# Tuning a nanobody against CKL_1410

The target is the UPF0102 protein CKL_1410 from Clostridium kluyveri.

Target sequence: MHSFNKDIGSLGEDIAKNYLNQIGYTVLERNFRCKVGEIDIIGKDGDYICFIEVKSRYGKLYGNPCESVNYPKRLKIYKAANIYMLRKKLFKFNFRFDVIEIIFNTYNDVPSIKLIKDAFQI

Starting nanobody, numbered sequentially: QVQLQESGGGLVQPGGSLRLSCAASGSDISFYIMGWYRQAPGKQRELVAAIWALGITDYADSVKGRFTISRDNAKNTVYLQMNSLKPEDTAVYYCTADDVDPDVRYWGQGTQVTVSS

This is the structural model for those sequences.
């Protein structure tokens, strides 16, 4: 019987990082924080700088809906992304906002992973 | 390092419009969060509007729907379009540039806006 780790947020971010690397992203930074917000993962996918929100949850095997990122959260992510771009002087690059969902189950240690590229705009 | 020069202030009747300009020199405004503050007599300076490098704008509740901040990076200039002006908009308006590393705010000299009959 495997452990149901209640700290699935931290575990989900590790899984997301490894998955993103596997599919060709370069992870540039994790857990970027500034006075106006935070970003879970910052990566590069081809010519795009990607600001990535990680969502971790336990799910039912069937029928669980995907939660969207609400407007107040999107605004905070956009402002944090703006700070990152200013600090790194990256305004000549394309950018986008991705969501990656890590859905744990109760029968093994293999989560479902759903990446949504360009998941939201302001 | 960055220097800011406001213009476009003046006297206007209630309901009128003005467009303030802020010309920047010494640095490129694309490296800053640009903004406008105002200070009425006997009051503290308050944020009016800000425009972020990615184009997000913030407005004080008292000016939402009437004022529009914009920027022209090629002209190194920020604008404040002020419509439906009210007597309570009377103040000295200051342009600002916020550096984010280090966290420093640069100020212009201010331009007077007076809304009166």

All structures and binding effects described here are computed predictions, and none has been measured.

## CDR1 and CDR2 along the target helix

The first variant changes Phe31 to Tyr in the nanobody's CDR1, and Ala53 to Tyr and Ile56 to Arg in CDR2. On the target, Phe31 grazes Leu86, Ala53 touches Leu86 and Phe91 and bonds to Asn82 through the backbone, and Ile56 rests against Leu75, Tyr78 and Lys79. Predicted affinity decreases. No reliable pose emerges, so contacts cannot explain why.

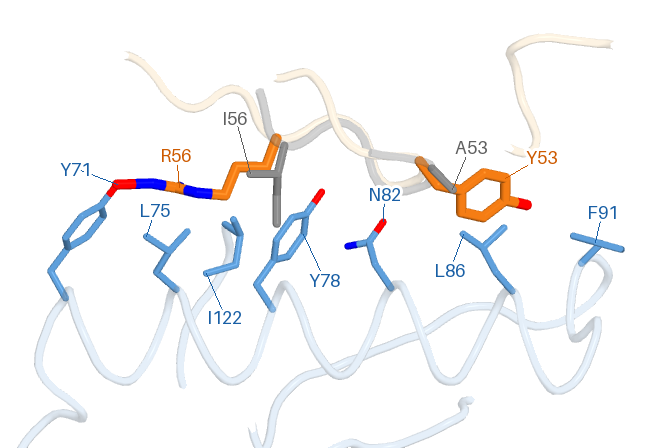
Ile56 to Arg and Ala53 to Tyr near target Tyr78, Asn82 and Leu86, with old side chains gray, new ones orange and target residues blue. Throughout, dashed lines are the polar contacts of just the one model drawn; a bond that most other predictions lack is treated as absent in the text.

Returning to the start, the next variant pairs Ile56 to Arg with Ile29 to Ala, at a position without steady contact. Predicted affinity increases sharply, making this the parent sequence on which further mutations are built. Arg56 hydrogen-bonds to target Tyr71, makes a backbone bond to Tyr78, and lies against Tyr78 and Ile122. Its long stem and polar tip plausibly suit these tyrosines. The pose also shifts, bringing binder Ser30 onto Leu86 and Tyr32 onto Ile83, so Ala29 may contribute indirectly.

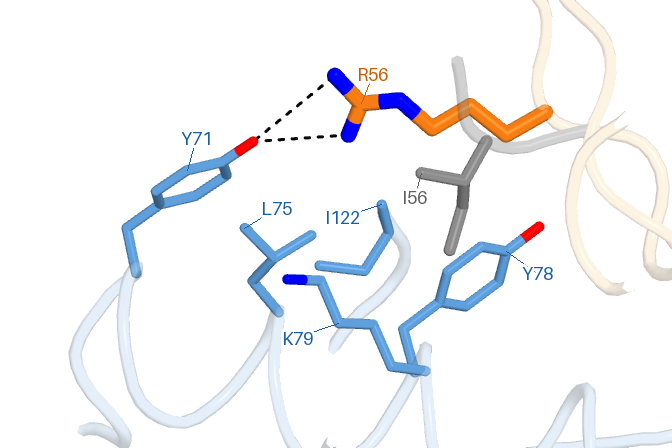
Ile56 to Arg beside target Tyr71, Tyr78 and Ile122.

Phe31 to Tyr now comes with Leu54 to Ser. Leu54 nestles among target Tyr78, Ala81, Asn82, Met85 and Phe95, with a backbone bond to Asn82. The pair is predicted to weaken binding greatly, and the pose becomes uncertain. Small, polar serine probably cannot fill this largely hydrophobic pocket, although Tyr31 could share the blame.

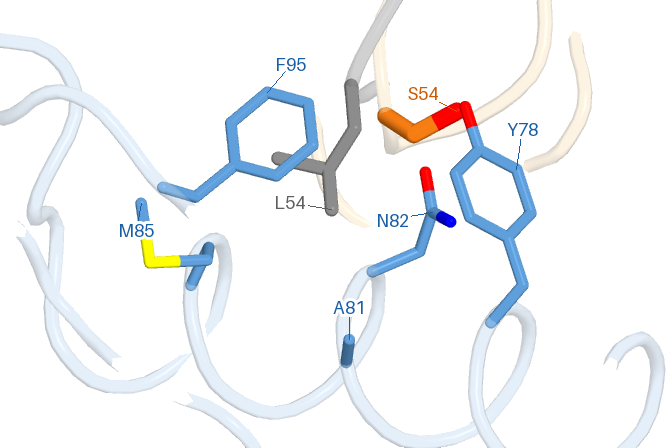
Leu54 to Ser, overlaid on the parent's pose, among target Tyr78, Met85 and Phe95.

Next come Trp52 to Tyr and Ala53 to Ser. Trp52 covers target Leu75, Tyr78, Lys79 and Asn82, while Ala53 meets Asn82 and Leu86. Predicted affinity holds about level, and the parent stays. Tyr52 keeps every partner except Leu75, and Ser53 adds a hydrogen bond to Asn82, so a smaller ring and a small hydroxyl seem tolerable together.

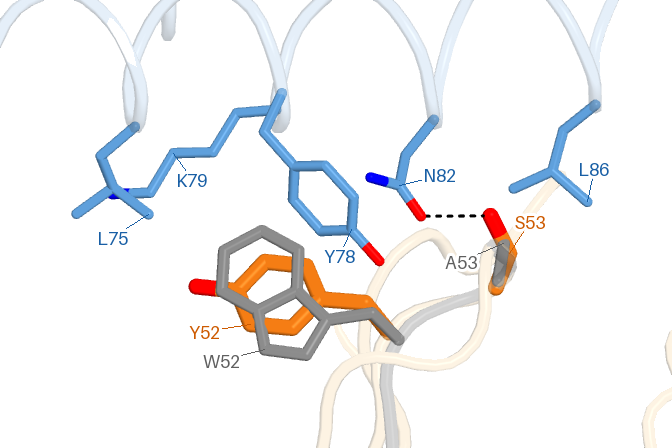
Trp52 to Tyr and Ala53 to Ser near target Leu75, Lys79 and Asn82.

Another variant combines Leu54 to Ile, Gly55 to Leu and Asp103 to Ser. Beside the pocket-filling Leu54, Gly55 only brushes target Tyr78, and Asp103 has no steady partner. Binding is predicted to weaken. Ile54 loses Tyr78, Leu55 finds no contact, and Arg56 loses its bond to Tyr71. Early branching at 54 or the loss of a flexible glycine may distort the loop.

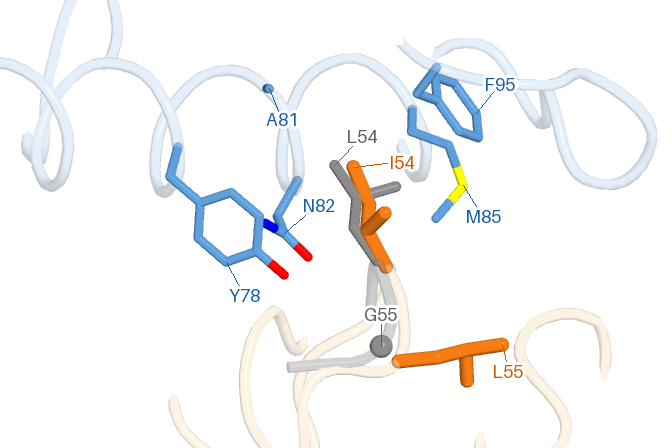
Leu54 to Ile and Gly55 to Leu by target Tyr78, Met85 and Phe95.

Ala53 to Phe, Arg56 to Leu and Asp58 to Glu alter the contacts with target Leu86 and Tyr71, plus a position lacking steady contact. Predicted affinity drops. Phe53 reaches Phe91, but Leu56 cannot bond to Tyr71, and in CDR3, Val100 leaves target Val36 and Asp101 loses its salt bridge to Lys35. The added ring may tilt the nanobody.

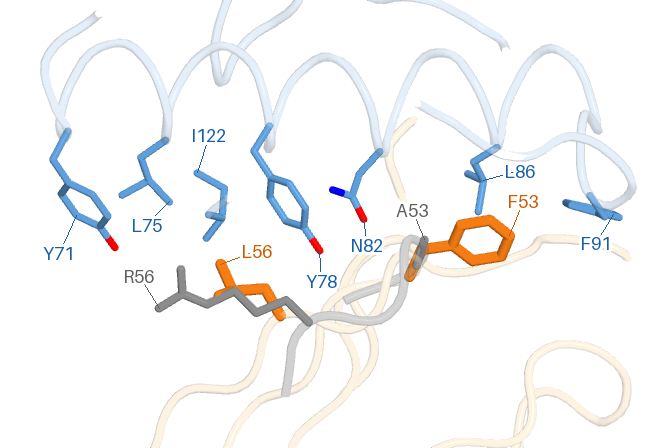
Ala53 to Phe and Arg56 to Leu near target Tyr71, Leu86 and Phe91.

## CDR3 and the pocket at Phe95

Asp101 to Val replaces the partner of target Lys35, while Trp52 to Tyr and Leu54 to Ile change the helix and pocket contacts. Predicted affinity falls steeply, with no dependable pose. Since Tyr52 was tolerated earlier, the lost charge and Ile54 are likelier causes.

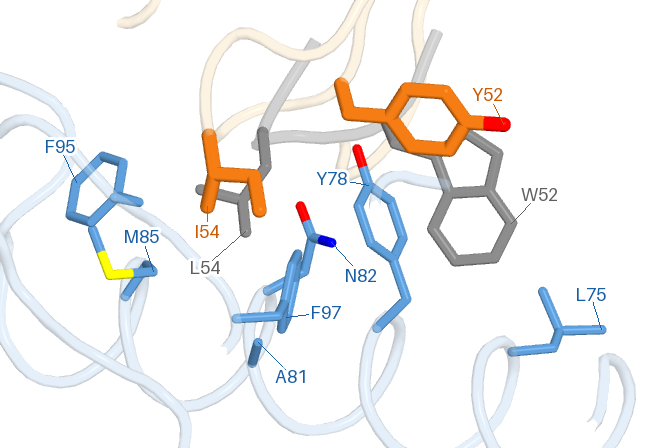
Leu54 to Ile and Trp52 to Tyr near target Tyr78, Asn82 and Phe95.

Leu54 to Phe puts a ring at the pocket position, alongside Ser30 to Gly, which touched target Leu86, and Asp103 to Val, which had no partner. These mutations are predicted to weaken binding. Val103 meets Lys35, and Gly30 hardly reaches Leu86. Phe54 gains Leu86 and Phe91 but leaves Ala81, suggesting that it sits toward the pocket's rim.

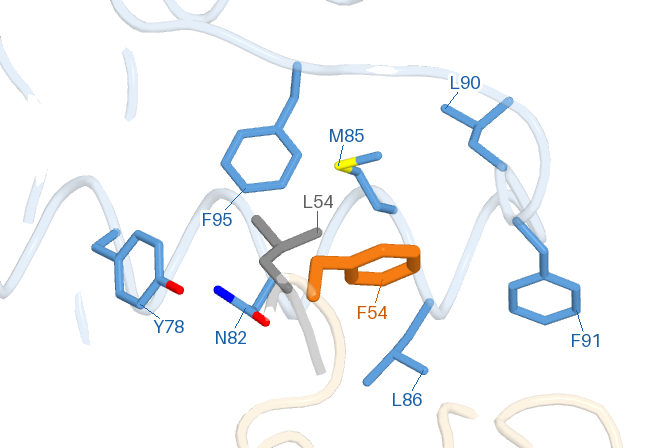
Leu54 to Phe among target Met85, Leu86, Phe91 and Phe95.

Tyr32 to Gly and Val100 to Ile change two residues that touch target Ile83, with Val100 also reaching Val36. The result is lower predicted affinity. Gly32 makes only glancing contacts, Ile100 trades Val36 for Lys79, and binder Asp101 switches its salt bridge from Lys35 to Arg87. Losing the tyrosine ring probably leaves Ile83 poorly covered.

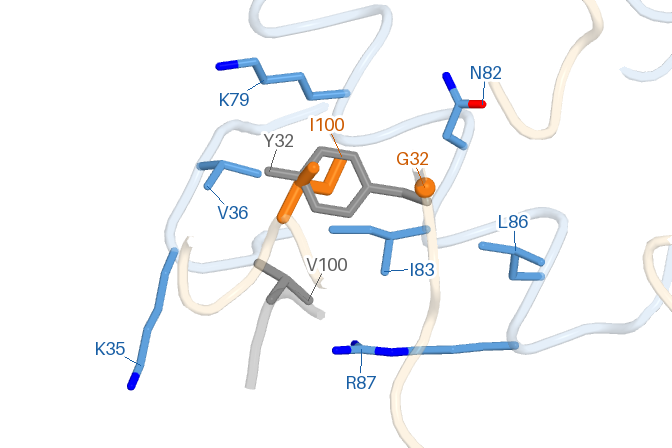
Val100 to Ile and Tyr32 to Gly around target Val36, Lys79 and Ile83.

## The edges at Leu86 and Tyr71

Ser30 to Trp and Arg56 to Leu act on opposite edges, where serine touches target Leu86 and arginine bonds to Tyr71. Predicted affinity decreases markedly. Trp30 adds Phe91, but the Tyr71 bond disappears and binder Val100 leaves Val36. The bulky indole may disturb how the nanobody sits.

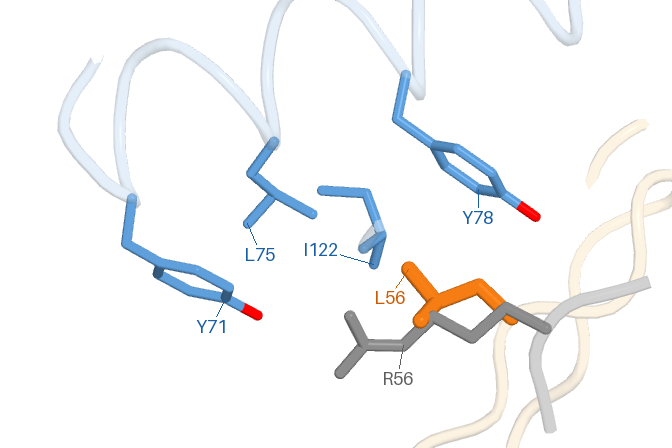
Arg56 to Leu beside target Tyr71, Tyr78 and Ile122.

Ser30 to Tyr, Leu54 to Phe and Gly55 to Tyr introduce rings facing target Leu86, the pocket and Tyr78. Binding is predicted to be much weaker. Tyr30 gains Arg87, Phe54 again leaves Ala81, and Tyr55 has no steady partner. Binder Tyr32, Trp52 and Arg56 lose Ile83, Asn82 and Tyr71 respectively, which suggests crowding.

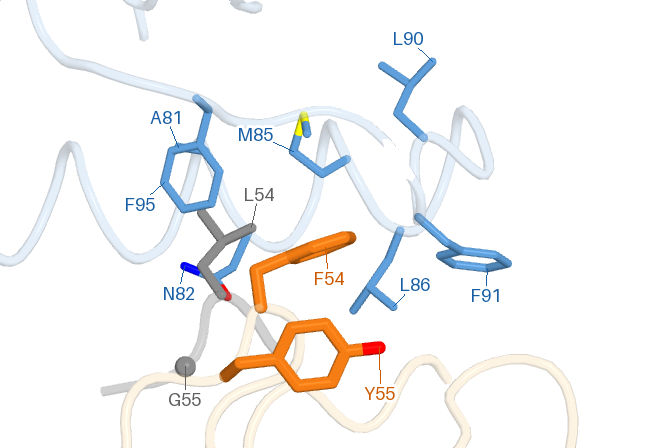
Leu54 to Phe and Gly55 to Tyr near target Met85, Phe91 and Phe95.

The following variant joins Ser30 to Arg, Trp52 to Tyr and Arg56 to Leu, at residues touching target Leu86, the helix around Lys79, and Tyr71. Predicted affinity is essentially unchanged, so the parent remains. Arg30 keeps Leu86, Tyr52 gives up only Leu75, and Leu56 retains Tyr78 and Ile122. The Tyr71 bond is apparently dispensable here, unless the other mutations compensate.

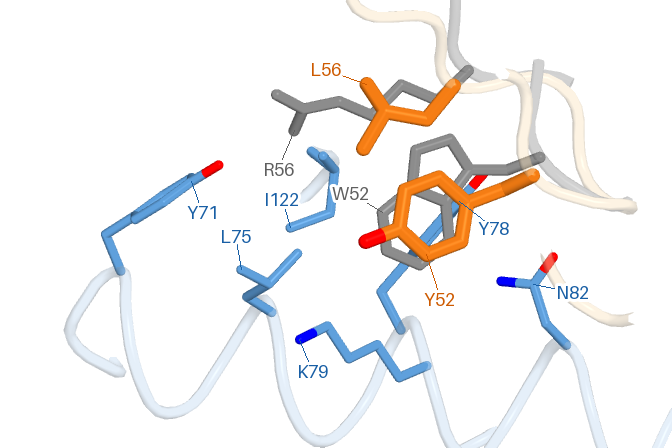
Trp52 to Tyr and Arg56 to Leu near target Tyr71, Leu75 and Tyr78.

## The pocket and its CDR1 neighbors

Leu54 to Met changes the pocket residue, accompanied by Asp28 to Glu, which lacked steady contact, and Phe31 to Val, which skimmed target Leu86. This set is predicted to strengthen binding and becomes the parent sequence. Met54 gives up Met85 but reaches Phe97, and framework Ala74 meets target Phe91, while Ser30 leaves Leu86. Flexible, unbranched methionine may thread deeper into the pocket, though the CDR1 mutations could also contribute.

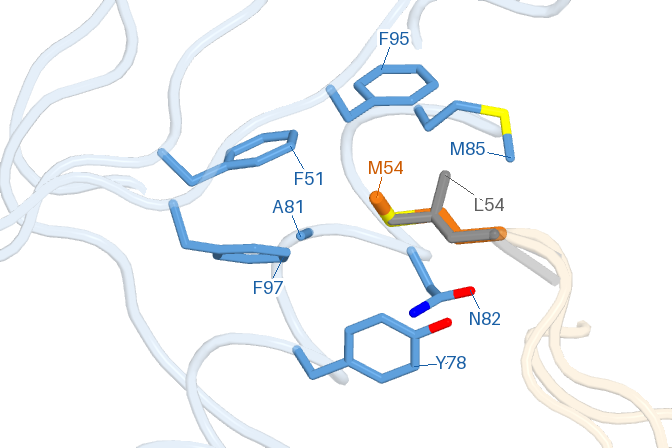
Leu54 to Met among target Ala81, Phe95 and Phe97.

From this parent come Tyr32 to Trp, Met54 to Gln and Arg56 to Asp. Tyr32 now touches target Lys79 and Ile83, Met54 fills the pocket, and Arg56 bonds to Tyr71. Predicted affinity plunges, and no trustworthy pose remains. A polar amide among phenylalanines and a short acid against Tyr78 are both plausible causes.

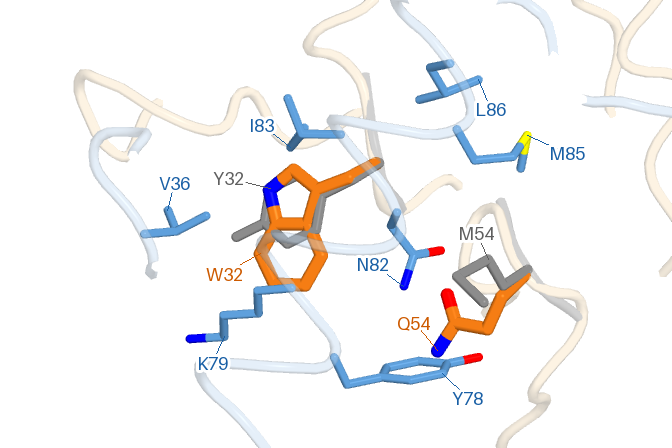
Met54 to Gln and Tyr32 to Trp, overlaid on the parent's pose, near target Tyr78, Asn82 and Ile83.

Ser30 to Arg, Ala53 to Phe and Met54 to Leu replace a faint contact with target Ile83, a contact with Leu86, and the reach to Phe97. A large decrease in affinity is predicted. Arg30 meets Leu86, Phe53 spreads over Met85, Leu86 and Phe91, and Leu54 loses Phe97. Framework Asn73 and Ala74 lose Leu86 and Phe91, perhaps displaced by the ring.

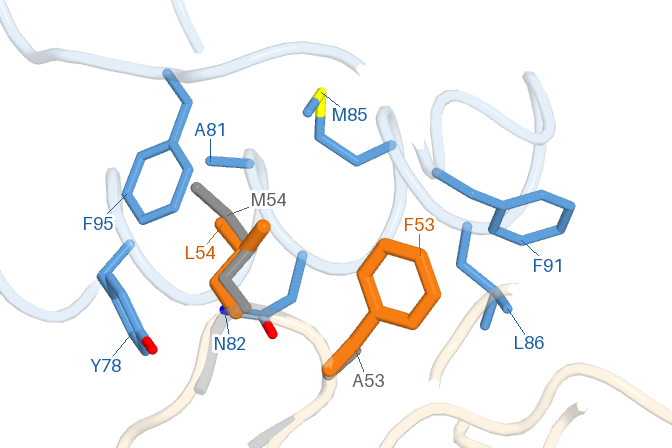
Met54 to Leu and Ala53 to Phe near target Met85, Leu86 and Phe91.

Ser30 to Arg and Met54 to Leu are next combined with Ala29 to Ile, where alanine lightly touches target Leu86 and Arg87. Predicted binding weakens greatly, and the pose is unreliable. Two of these mutations reverse changes from earlier gains, but their individual effects cannot be separated.

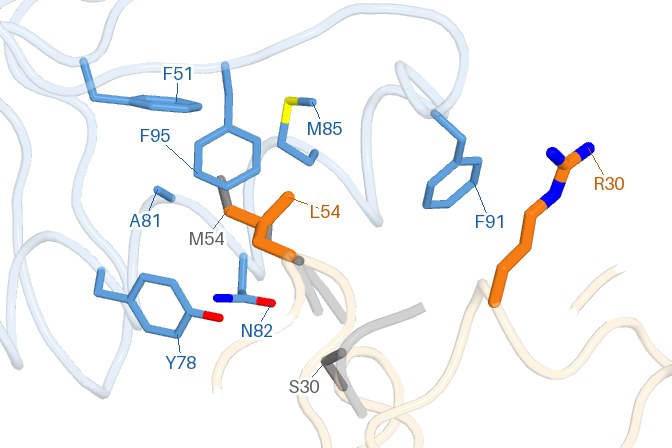
Met54 to Leu and Ser30 to Arg, with target Tyr78, Met85 and Phe95.

## CDR2 against Leu86 and Tyr78

Ala53 to Phe and Arg56 to Leu again change the residues facing target Leu86 and Tyr71. Predicted affinity decreases substantially. The Tyr71 bond goes, and Phe53 takes up Leu86 and Phe91 as binder Asn73 and Ala74 lose them. The ring appears to compete with the framework for this surface.

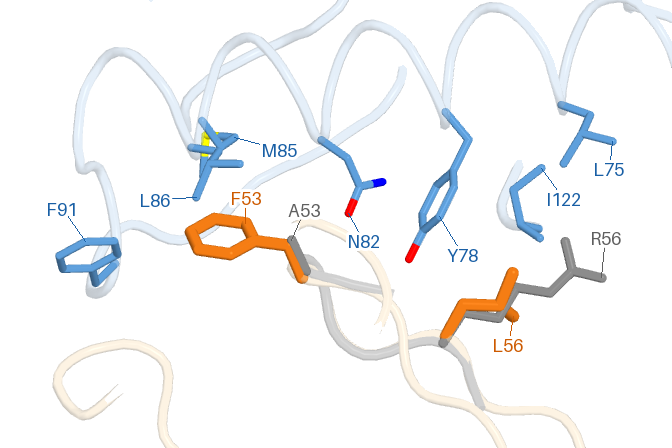
Ala53 to Phe and Arg56 to Leu near target Tyr78, Leu86 and Phe91.

Ala53 to Tyr is paired with Ser30 to Arg, at positions touching target Asn82 and Leu86 and grazing Ile83, respectively. The pair is predicted to weaken binding. Tyr53 covers Met85 and Leu86, Arg30 merely brushes Leu86, and binder Asn73 loses it, again suggesting too much bulk at 53.

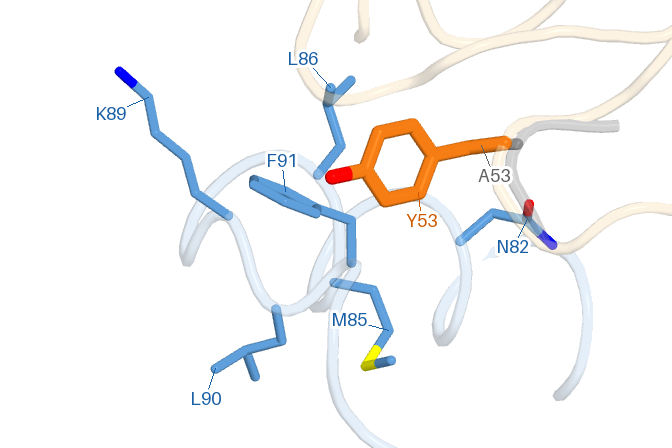
Ala53 to Tyr beside target Met85, Leu86 and Phe91.

Arg56 to Val shortens the residue spanning target Tyr71, Tyr78 and Ile122, while Asp101 to Asn neutralizes one that now only skims Lys35. Predicted affinity declines. Val56 keeps Tyr78 but loses Ile122 and both hydrogen bonds, and Asn101 has no steady partner. Valine is probably too short for this site.

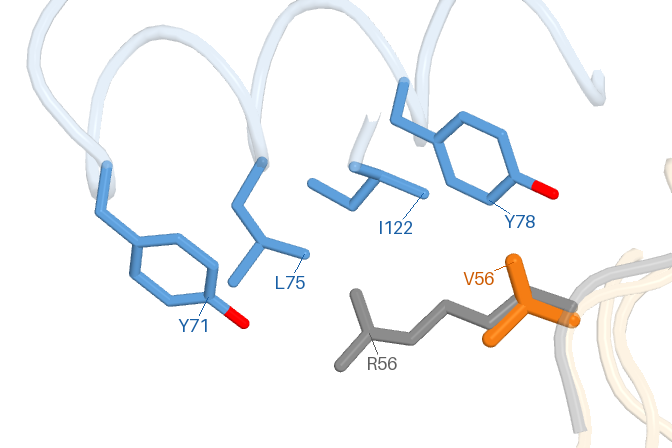
Arg56 to Val near target Tyr71, Tyr78 and Ile122.

## What this target wants

The best design carries Asp28 to Glu, Ile29 to Ala, Phe31 to Val, Leu54 to Met and Arg56's replacement of Ile. Its interface is confidently modelled, and its predicted affinity is far above that of the start.

Final sequence: QVQLQESGGGLVQPGGSLRLSCAASGSEASVYIMGWYRQAPGKQRELVAAIWAMGRTDYADSVKGRFTISRDNAKNTVYLQMNSLKPEDTAVYYCTADDVDPDVRYWGQGTQVTVSS

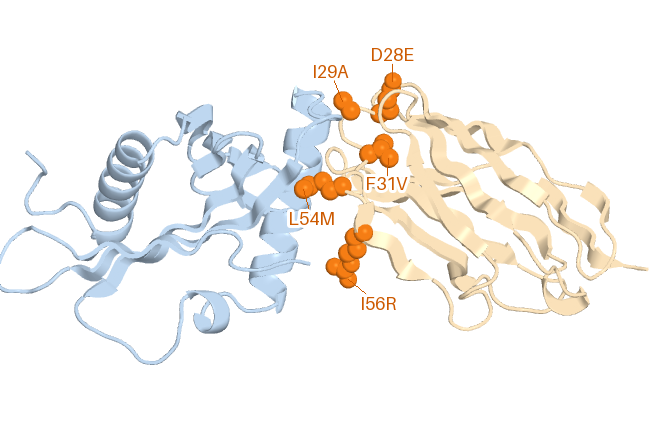
The final complex, with the target pale blue, the nanobody pale orange and side chains that differ from the start as orange spheres.

The predictions favor a CDR2 fitted closely to the target helix around Tyr78 and Asn82. On the binder, they favor Trp or Tyr at 52, a small residue at 53, a flexible hydrophobic Met54 reaching toward target Phe95 and Phe97, and Gly55. The backbones of 53 and 54 bond to Asn82. Arg is preferred at 56, although Leu is tolerated in one combination. Around this core, Tyr32 and Val100 cover target Ile83, while framework Asn73 and Ala74 meet Leu86 and Phe91.

The predictions argue against aromatic rings at 30 and 53, bulk at 55, polar, beta-branched or aromatic residues at 54, and short side chains at 56. These mutations all came in combinations, so each lesson is an inference, but large rings repeatedly gain local contacts while the nanobody loses its hold elsewhere.